The starting design was an antibody Fv whose heavy and light variable domains sat against a largely helical surface of the ProP effector from Niveibacterium.

Target sequence: MFRAWQPLAIGVDKQLIALHPEFPVKALKTALLIHTRSLPYYRNMAKATQRFALDGSIAGEVTDQQRKYASEQIGEIQRKRAEARRAAEEAEKARKAEELRQQKLQLLVSKFGGDKT

Starting design: VH: QVQLQQSGPRLVRPSQTLSLTCAISGDSVSANGDGWSWIRQSPSRGLEWLGRTQVFELVFNDYAVSVKSRITVNPDTSRNQFTLQLNSVTPEDTALYYCARDIDEYGIYYFGGFEYWGQGTLVTVSS VL: QSALTQPASVSGSPGQSITISCTGTSSDIGGYDYVNWYQQHPDKAPKVLLYEVNQRPSGVSSRFSGSKSGNTASLTISGLQAEDQADYHCSSATDFYHVVFGGGTKLTVL

Predicted structure:
């Protein structure tokens, strides 16, 4: 039940690989890594007490240390997204400033440079 | 064939930042799912995994608890390399530093195997 | 102090079998099947011998085998040869996608 973002049992990667021999092992493990490092998954991990096998049965616990780790990862992801937004805003501001500078330069050329093209 | 080539200073003074670079050839630092790690070796502590970077949509980092407050590992996709920065070093950070990649041939991303290693860089921290 | 415990040294004669142990906890060796072994000759980087407890990469001799029971993993080298004289390291996955190593074992071939 991956859409519900439930904490997954340790060893679920091996169960998934056994069920889907038609898929490359690297692709399955990469998909699990992306899933388990996503913001929705960490949000559920931060408040969960139980882990689940692929069939939905309870298969282990989430420890206090694991909940704390998930909470820390939520903060790290949010910080990195904020940094990326600020970087994108600064790049756009720099791009617009360069456009304005080029527009001013072009006006200067047309005013004093005559019909050079 | 994947090759990892390390560079950086071999002597660092206490309280300064240790910085190392690992250049990658025969593969891409942004290859889907691949992990890129720094590992150090000293006589007193043996091998010690320090941290990892992985590039997907976002950059994911994992850092050993012992250095988490001082370490940064960054990928550089434009130069096809990744770097180590270790702040506030002490003589206890004197070690042989390696960069390494995950065992890709086996599809393991649950973290533990390193199939390609750099040549190693002996870094001495002393005044 | 290393997170995993290995003997500091072991020795054997050519042709014998030797075993190197690697002991951890339920949070690493006991909890995961991601134990790896590395061979390291002097002045060389480590070379992976085994991964996922007992899997051999291409080009690694079948003389190297691995197992685990509970919190202890074992590397067995059969048919000991002079070139097996090296340091041997174990590693394990642990919680939070981290990796821990043993302290290393120096193998002397007599």
């Amino acid at each position: 039940m991956f859409r519900a973002w439930q904490p997954l049992a340790i060893g679920v990667d091996k169960q998934l690989i056994a069920l889907h021999p038609e898929f490359p092992v690297k692709a399955l493990k990469t998909a699990l890594l992306i899933h388990t490092r996503s913001l929705p998954y960490y949000r559920n991990m931060a408040k969960a007490t139980q882990r689940f096998a692929l069939d939905g049965s309870i298969a282990g616990e989430v420890t206090d240390q694991q909940r704390k780790y998930a909470s820390e990862q939520i903060g790290e992801i949010q910080r990195k997204r904020a940094e990326a937004r600020r970087a994108a805003e600064e790049a756009e501001k720099a791009r617009k400033a360069e456009e304005l500078r080029q527009q001013k330069l072009q006006l200067l050329v047309s005013k004093f440079g005559g019909d050079k093209t | 064939q994947v090759q990892l080539q390390q560079s950086g200073p071999r002597l660092v003074r206490p309280s300064q930042t240790l910085s190392l670079t690992c250049a990658i050839s025969g593969d891409s630092v942004s290859a889907n799912g691949d992990g890129w790690s720094w590992i150090r070796q000293s006589p007193s502590r043996g091998l010690e995994w320090l941290g990892r970077t992985q590039v997907f949509e976002l950059v994911f980092n994992d850092y050993a608890v012992s250095v988490k407050s001082r370490i940064t590992v960054n990928p550089d996709t434009s130069r096809n390399q990744f770097t180590l920065q270790l702040n506030s070093v002490t003589p206890e950070d004197t070690a042989l530093y390696y960069c390494a990649r995950d065992i890709d041939e086996y599809g393991i991303y649950y973290f533990g195997g390193f199939e390609y290693w750099g040549q190693g860089t002996l870094v001495t921290v002393s005044s | 102090q290393s997170a995993l415990t290995q003997p500091a040294s072991v020795s054997g004669s050519p042709g014998q079998s030797i075993t190197i142990s690697c002991t951890g906890t339920s949070s690493d060796i006991g909890g995961y099947d991601y134990v790896n072994w590395y061979q390291q000759h002097p002045d060389k980087a480590p070379k992976v011998l085994l991964y996922e407890v007992n899997q051999r990469p291409s080009g690694v001799s079948s003389r190297f085998s691995g197992s685990k029971s509970g919190n202890t993993a074992s590397l067995t080298i059969s048919g000991l040869q002079a070139e097996d004289q090296a340091d041997y390291h174990c590693s394990s996955a642990t919680d939070f996608y981290h990796v821990v190593f043993g302290g290393g074992t120096k193998l002397t071939v007599l």

All structures and outcomes here were computed, and none was tested by experiment. Binder residues are marked heavy or light, and unmarked residues belong to the target. Numbering runs sequentially along each chain rather than following an antibody scheme.

In CDR-H2, heavy F56 lay against T30, L33 and I34, and heavy F60 against R37. That arginine also formed a hydrogen bond with heavy Q54 and a salt bridge with heavy D62 of the framework. Heavy D34 and heavy D104 both paired with K26. The light chain reached I10, D13 and K14 through CDR-L1, while its CDR-L3 spanned the helical stretches around T36 and Q66. Each candidate was made from, and compared with, the best design up to that point, called the parent sequence.

The first candidate carried heavy Y106D, replacing a CDR-H3 tyrosine that only grazed V25. It ranked lower and was set aside. No reliable pose emerged, and so faint an original contact does not explain the loss.

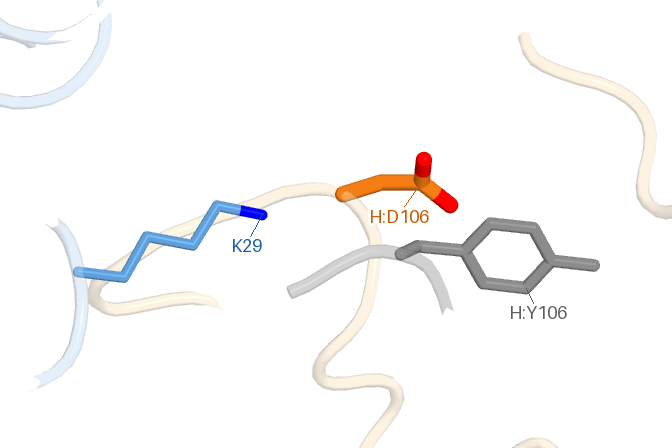
Heavy Y106D is shown with target K29, with the old side chain in gray, the new one in orange and the target in blue. Here and below, any dashes link polar atoms that lie close in one sampled model; the text follows the consensus of the predictions, so the two can differ.

The next candidate combined heavy F60R with light Y97F in CDR-L3. Both old rings rested on R37, and the tyrosine also touched L33 and hydrogen-bonded to T36. The pair was predicted to bind worse and was dropped. The binder could not be placed with confidence. A positive charge beside R37 may have been repelled, or the tyrosine hydroxyl may have been missed, but the two effects could not be separated.

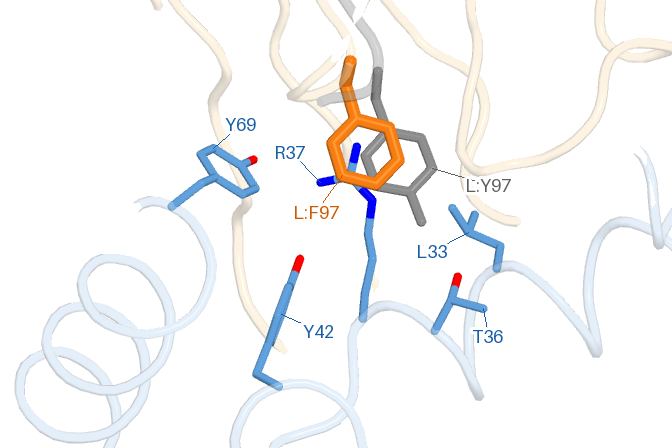
Light Y97F is shown with target L33, T36, R37, Y42 and Y69.

Light Y34I and light V53D changed a CDR-L1 tyrosine that hydrogen-bonded to D13 and a CDR-L2 valine with no lasting target contact. Computed binding stayed about the same, and the parent sequence was retained. The pose shifted, and neither new residue held a steady contact, which suggested that this bond to D13 was dispensable.

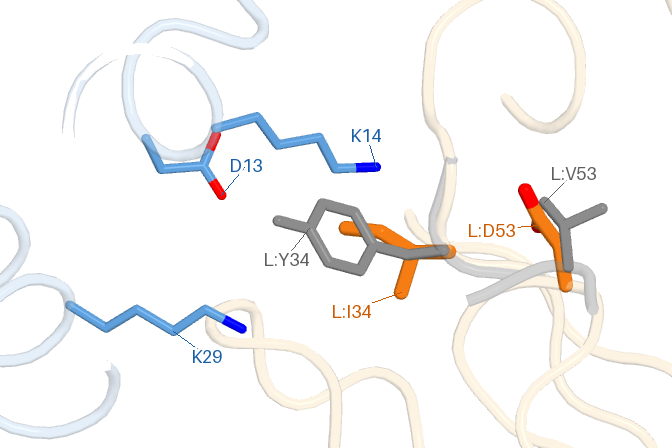
Light Y34I and light V53D appear with target D13, K14 and K29.

Heavy F56L put a smaller, branched side chain in place of the CDR-H2 ring lying across T30, L33 and I34. This candidate ranked higher and became the parent sequence. The leucine kept the contact with L33. Elsewhere, heavy L58 and heavy F60 now reached I77, and heavy N32 settled against K26 while heavy D104 lost its packing there. A less bulky but still nonpolar residue probably let the loop fit more closely against the neighboring helix.

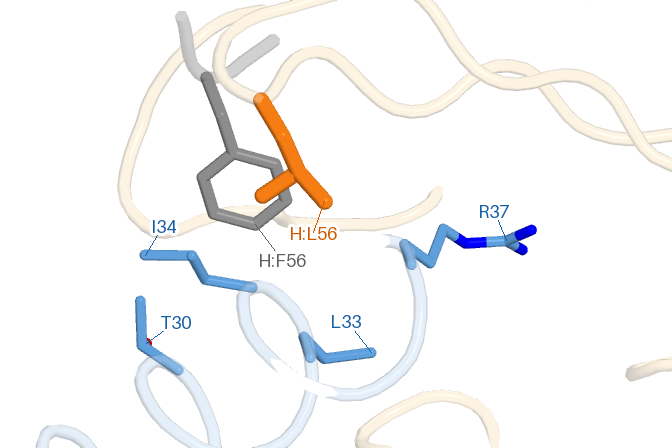
Heavy F56L is drawn with target T30, L33, I34 and R37.

Heavy N32D was then paired with light Y97N. The CDR-H1 asparagine had leaned on K26 and made a backbone hydrogen bond with T30, while the tyrosine engaged T36 and R37. The ranking hardly moved, and neither substitution was kept. In a shifted pose, heavy D32 preserved the bond to T30 and light N97 hydrogen-bonded to Y69. CDR-L1 lost its links to D13 and K14, but new contacts with T36, R51 and Q66 may have compensated.

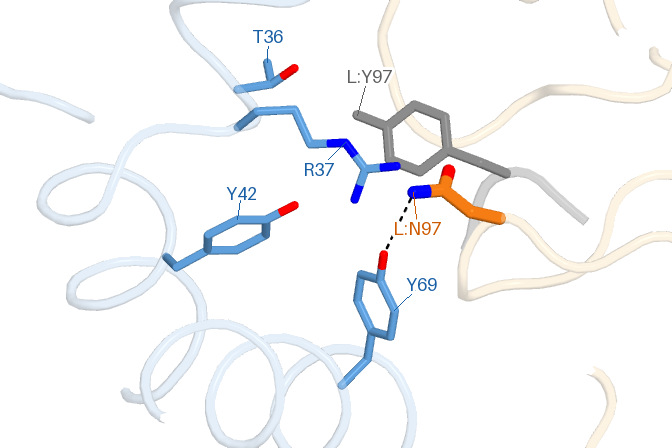
Light Y97N is shown with target T36, R37, Y42 and Y69.

Heavy Y110R introduced a positive charge at a CDR-H3 position that had no steady contact with the target. Predicted binding was essentially unchanged, so the parent sequence stood. The arginine merely brushed K29, and the position was probably too peripheral for its charge to matter much.

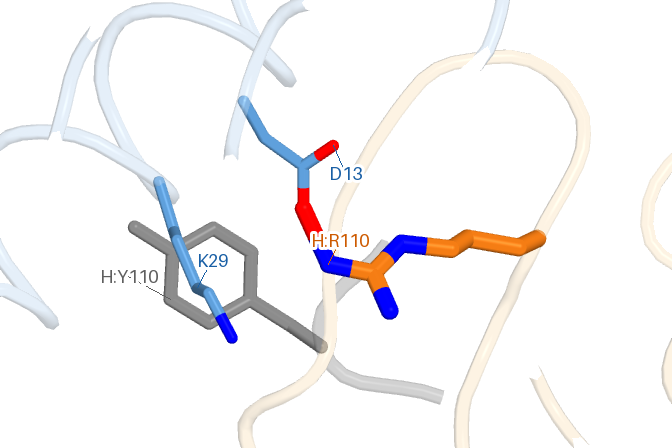
Heavy Y110R appears with target D13 and K29, with the old binder laid onto the new pose.

Another candidate joined heavy F60E to light D33E. The phenylalanine lay against R37 and I77, and the CDR-L1 aspartate formed a salt bridge with K14. Computed binding went down sharply, and the pair was rejected. There was no dependable pose to inspect. Exchanging a ring for a charge was chemically more drastic than lengthening an acid, although this candidate alone could not assign the blame.

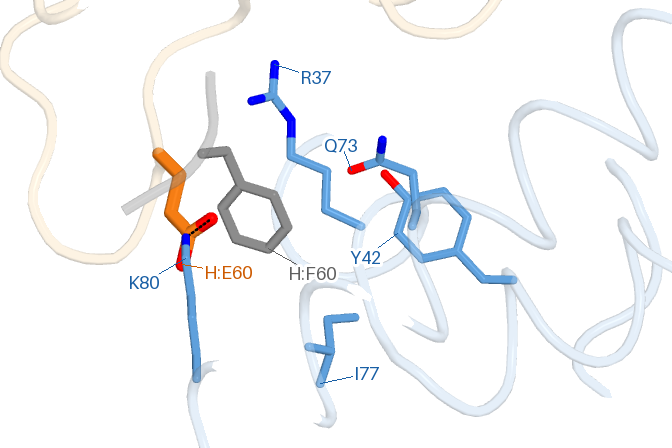
Heavy F60E is drawn with target R37, Y42, Q73, I77 and K80.

Heavy F60L replaced the same ring, on R37 and I77, with an aliphatic side chain. It ranked about level with the parent sequence and was not adopted. The leucine held R37 but not I77, and heavy L56 moved from L33 to I34. An aromatic ring therefore seemed unnecessary here, provided a nonpolar group could lie along the arginine.

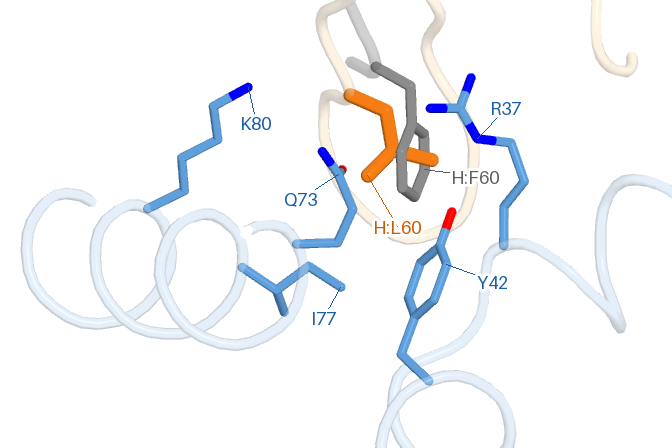
Heavy F60L is shown with target R37, Y42, Q73, I77 and K80.

Heavy F60Y added a hydroxyl to the ring that touched R37 and I77. By the model, this candidate was less likely to bind, and phenylalanine stayed. The tyrosine kept both contacts and added a hydrogen bond to the R37 backbone. However, heavy L58 came away from I77 and R81, and light D33 lost its salt bridge with K14. Accommodating the polar group may have cost more than the new bond returned.

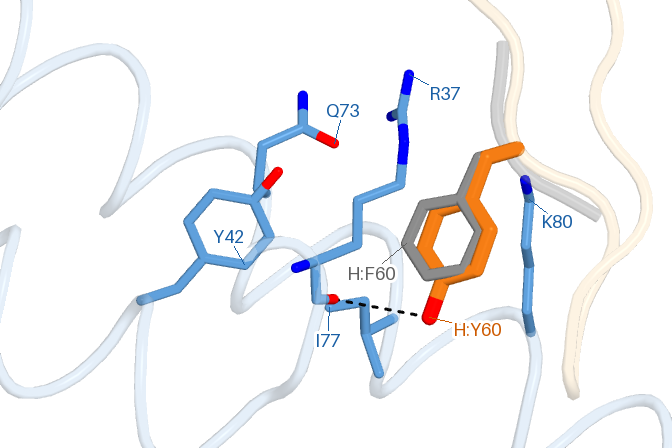
Heavy F60Y appears with target R37, Y42, Q73, I77 and K80.

Heavy F60E was also made alone, putting a carboxylate where the ring met R37 and I77. It ranked far lower and was discarded. Again no trustworthy pose was found, and this substitution was enough to account for the earlier loss alongside light D33E. Glutamate might have paired with arginine in principle, but the site appeared to need nonpolar surface more than an opposite charge.

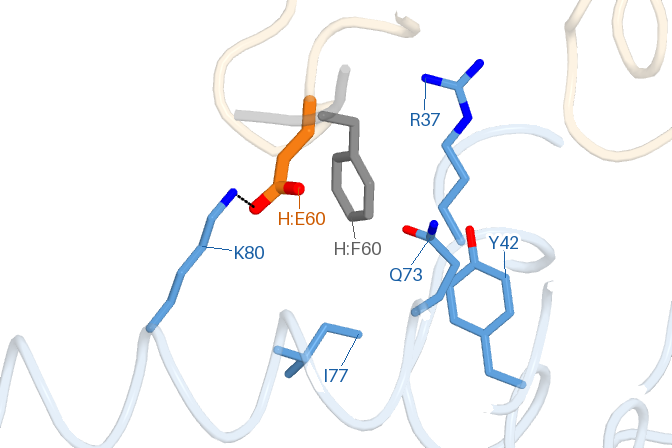
Heavy F60E is shown among target R37, Y42, Q73, I77 and K80.

Heavy Y109F and light F96G altered both CDR3 loops. The tyrosine had only skimmed I10 and L33, whereas the light-chain ring rested on Q65, Q66 and Y69. Together they were predicted to stabilize the complex, and both entered the parent sequence. Heavy F109 nestled against I10, M45, R51 and Q66, while light G96 scarcely reached Y69. Heavy I108 gained V12 and light D95 gained Q65, though light D33 let go of K14. Losing the hydroxyl may have helped bury the heavy-chain ring, and the glycine may have made room, but neither change was tested alone.

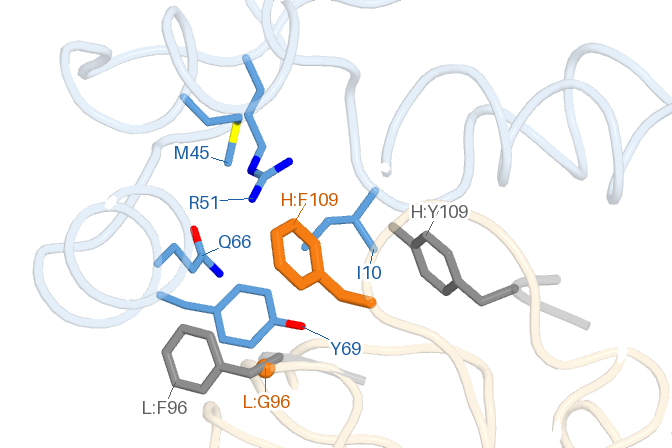
Heavy Y109F and light F96G are drawn with target I10, M45, R51, Q66 and Y69, with the old binder laid onto the new pose.

Heavy G107S added a small side chain to a CDR-H3 glycine in marginal contact with L32, L33 and T36. Computed binding went up, and the serine was carried forward. It made only glancing contact with D13. Its neighbor heavy I108, however, left V12, formed a backbone hydrogen bond with D13 and pressed against K29 and L33, while light-chain contacts with I10 and Q66 were lost. The benefit was probably indirect: serine allows fewer backbone conformations than glycine and may have favored a loop shape that seated the isoleucine better.

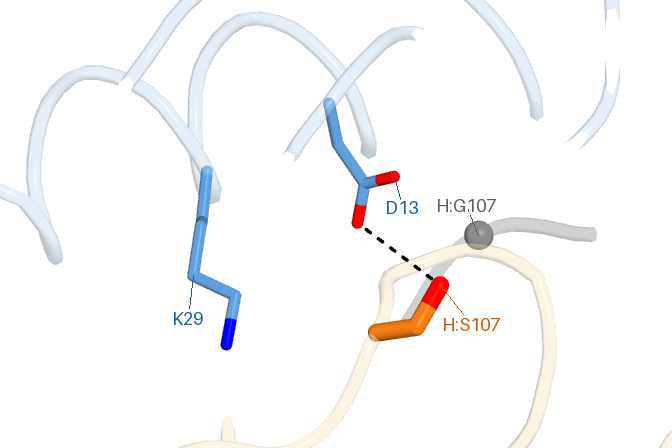
Heavy G107S appears with target D13 and K29, with the old binder superposed on the new pose.

Heavy D34S came together with heavy Y106G. The CDR-H1 aspartate had a salt bridge with K26, and the tyrosine now made a backbone hydrogen bond with K29. The candidate was predicted to bind about as well as the parent sequence, which remained in place. The serine had no lasting contact, but the glycine preserved the backbone bond, which needs no side chain. Heavy D104 may have been a sufficient partner for K26.

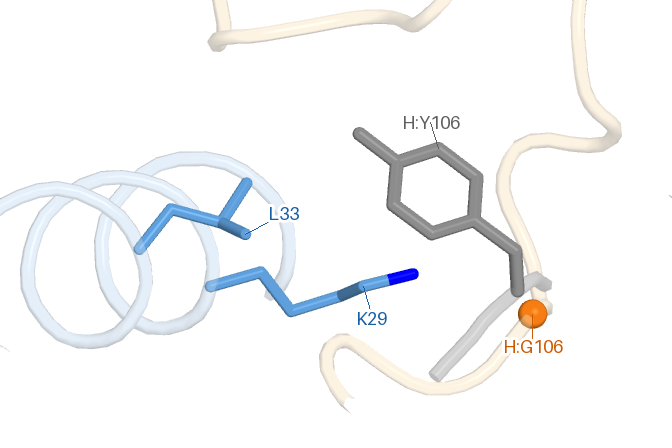
Heavy Y106G is shown with target K29 and L33.

Heavy L56D exchanged the leucine lying on L33 and R37 for an acid of similar shape. This was predicted to destabilize the complex greatly, so leucine was kept. The aspartate hydrogen-bonded to T30, but heavy N32 lost its own bond there, and heavy L58 and heavy F60 both left I77. New contacts with I10 and T36 did not make up the difference. A charged group is costly to strip of water, and it probably unsettled the nonpolar packing of CDR-H2.

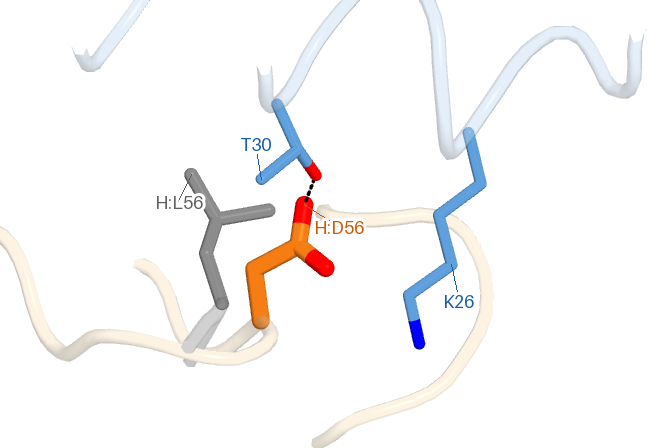
Heavy L56D is drawn with target K26 and T30, with the old binder laid onto the new pose.

Heavy N32A trimmed the asparagine that touched K26 and shared a backbone hydrogen bond with T30. Computed binding held steady, and the substitution was not taken up. Alanine made backbone bonds with both K26 and T30. Heavy D104 lost its hold on K26, perhaps offset by a salt bridge from heavy K68 to E72 and by contacts of light Y32 with I10 and Q66.

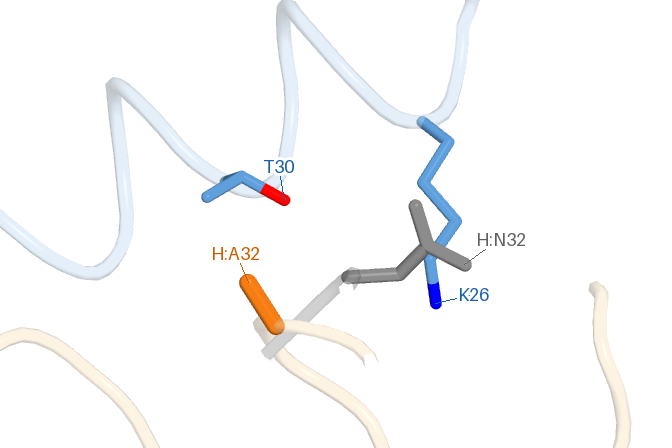
Heavy N32A appears with target K26 and T30.

Heavy N32E placed a longer, acidic side chain at that same position beside K26 and T30. It ranked about the same, leaving the parent sequence unchanged. The glutamate lay against T30 and kept the backbone bond, with much the same exchanges elsewhere as for alanine. Every residue tried here preserved that bond, which likely explained the position's tolerance.

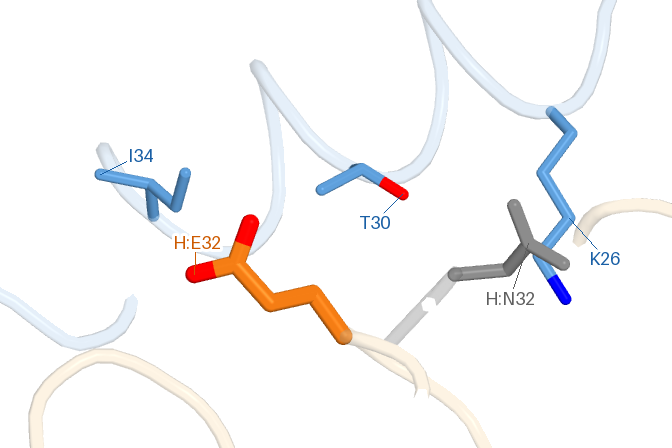
Heavy N32E is shown with target K26, T30 and I34.

Heavy F60L was tried again in the updated parent sequence, where the ring still lay on R37 and I77. The model found it about equally likely to bind, and phenylalanine was retained. Leucine once more contacted R37 without I77, and light Y32 gained a hydrogen bond to Q66. Tolerance for a smaller nonpolar residue had apparently survived the changes to the CDR3 loops.

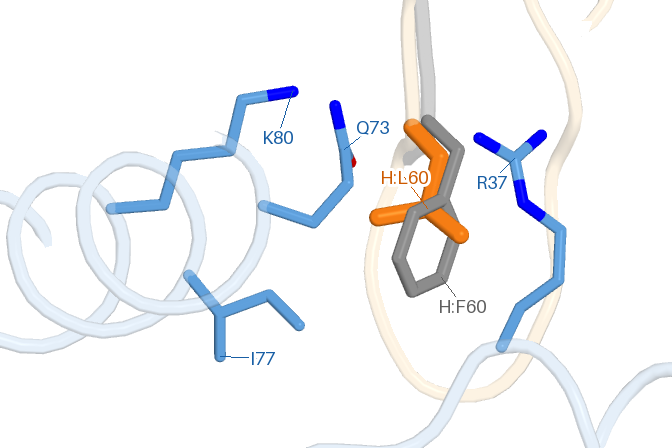
Heavy F60L is drawn with target R37, Q73, I77 and K80.

The best design overall carried heavy F56L, heavy G107S, heavy Y109F and light F96G. It ranked far higher than the starting design, and its interface was predicted with confidence.

Final design: VH: QVQLQQSGPRLVRPSQTLSLTCAISGDSVSANGDGWSWIRQSPSRGLEWLGRTQVLELVFNDYAVSVKSRITVNPDTSRNQFTLQLNSVTPEDTALYYCARDIDEYSIFYFGGFEYWGQGTLVTVSS VL: QSALTQPASVSGSPGQSITISCTGTSSDIGGYDYVNWYQQHPDKAPKVLLYEVNQRPSGVSSRFSGSKSGNTASLTISGLQAEDQADYHCSSATDGYHVVFGGGTKLTVL

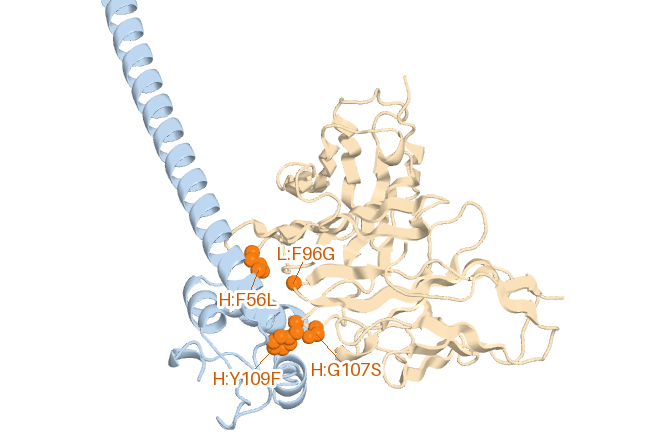
The whole final complex is shown with the target in pale blue, the binder in pale orange and the side chains that differ from the start as orange spheres.

Taken together, the predictions favored an interface carried mainly by two nonpolar patches on the heavy chain. In CDR-H2, heavy L56 covered L33 and R37, heavy L58 met I77 and R81, and heavy F60 bridged R37 and I77. Leucine was preferred at heavy 56, and either phenylalanine or leucine served at heavy 60. In CDR-H3, heavy I108 lay against D13, K29, L32 and L33, and heavy F109 ended up along L8, A9, I10, V12 and D13. This arrangement was favored with serine at heavy 107, and with phenylalanine at heavy 109 accompanied by glycine at light 96.

Around these patches, heavy Q54 and heavy D62 engaged R37, heavy D104 paired with K26, and light E52 paired with K14, although none of these was varied. Heavy 32, heavy 34 and heavy 110 tolerated the replacements tried. The predictions argued most strongly against an acid at heavy 56 or heavy 60, despite the nearby arginine. They also disfavored tyrosine at heavy 60 and, in the starting design, aspartate at heavy 106. In CDR-H2, they favored preserving nonpolar packing over trading it for an extra hydrogen bond.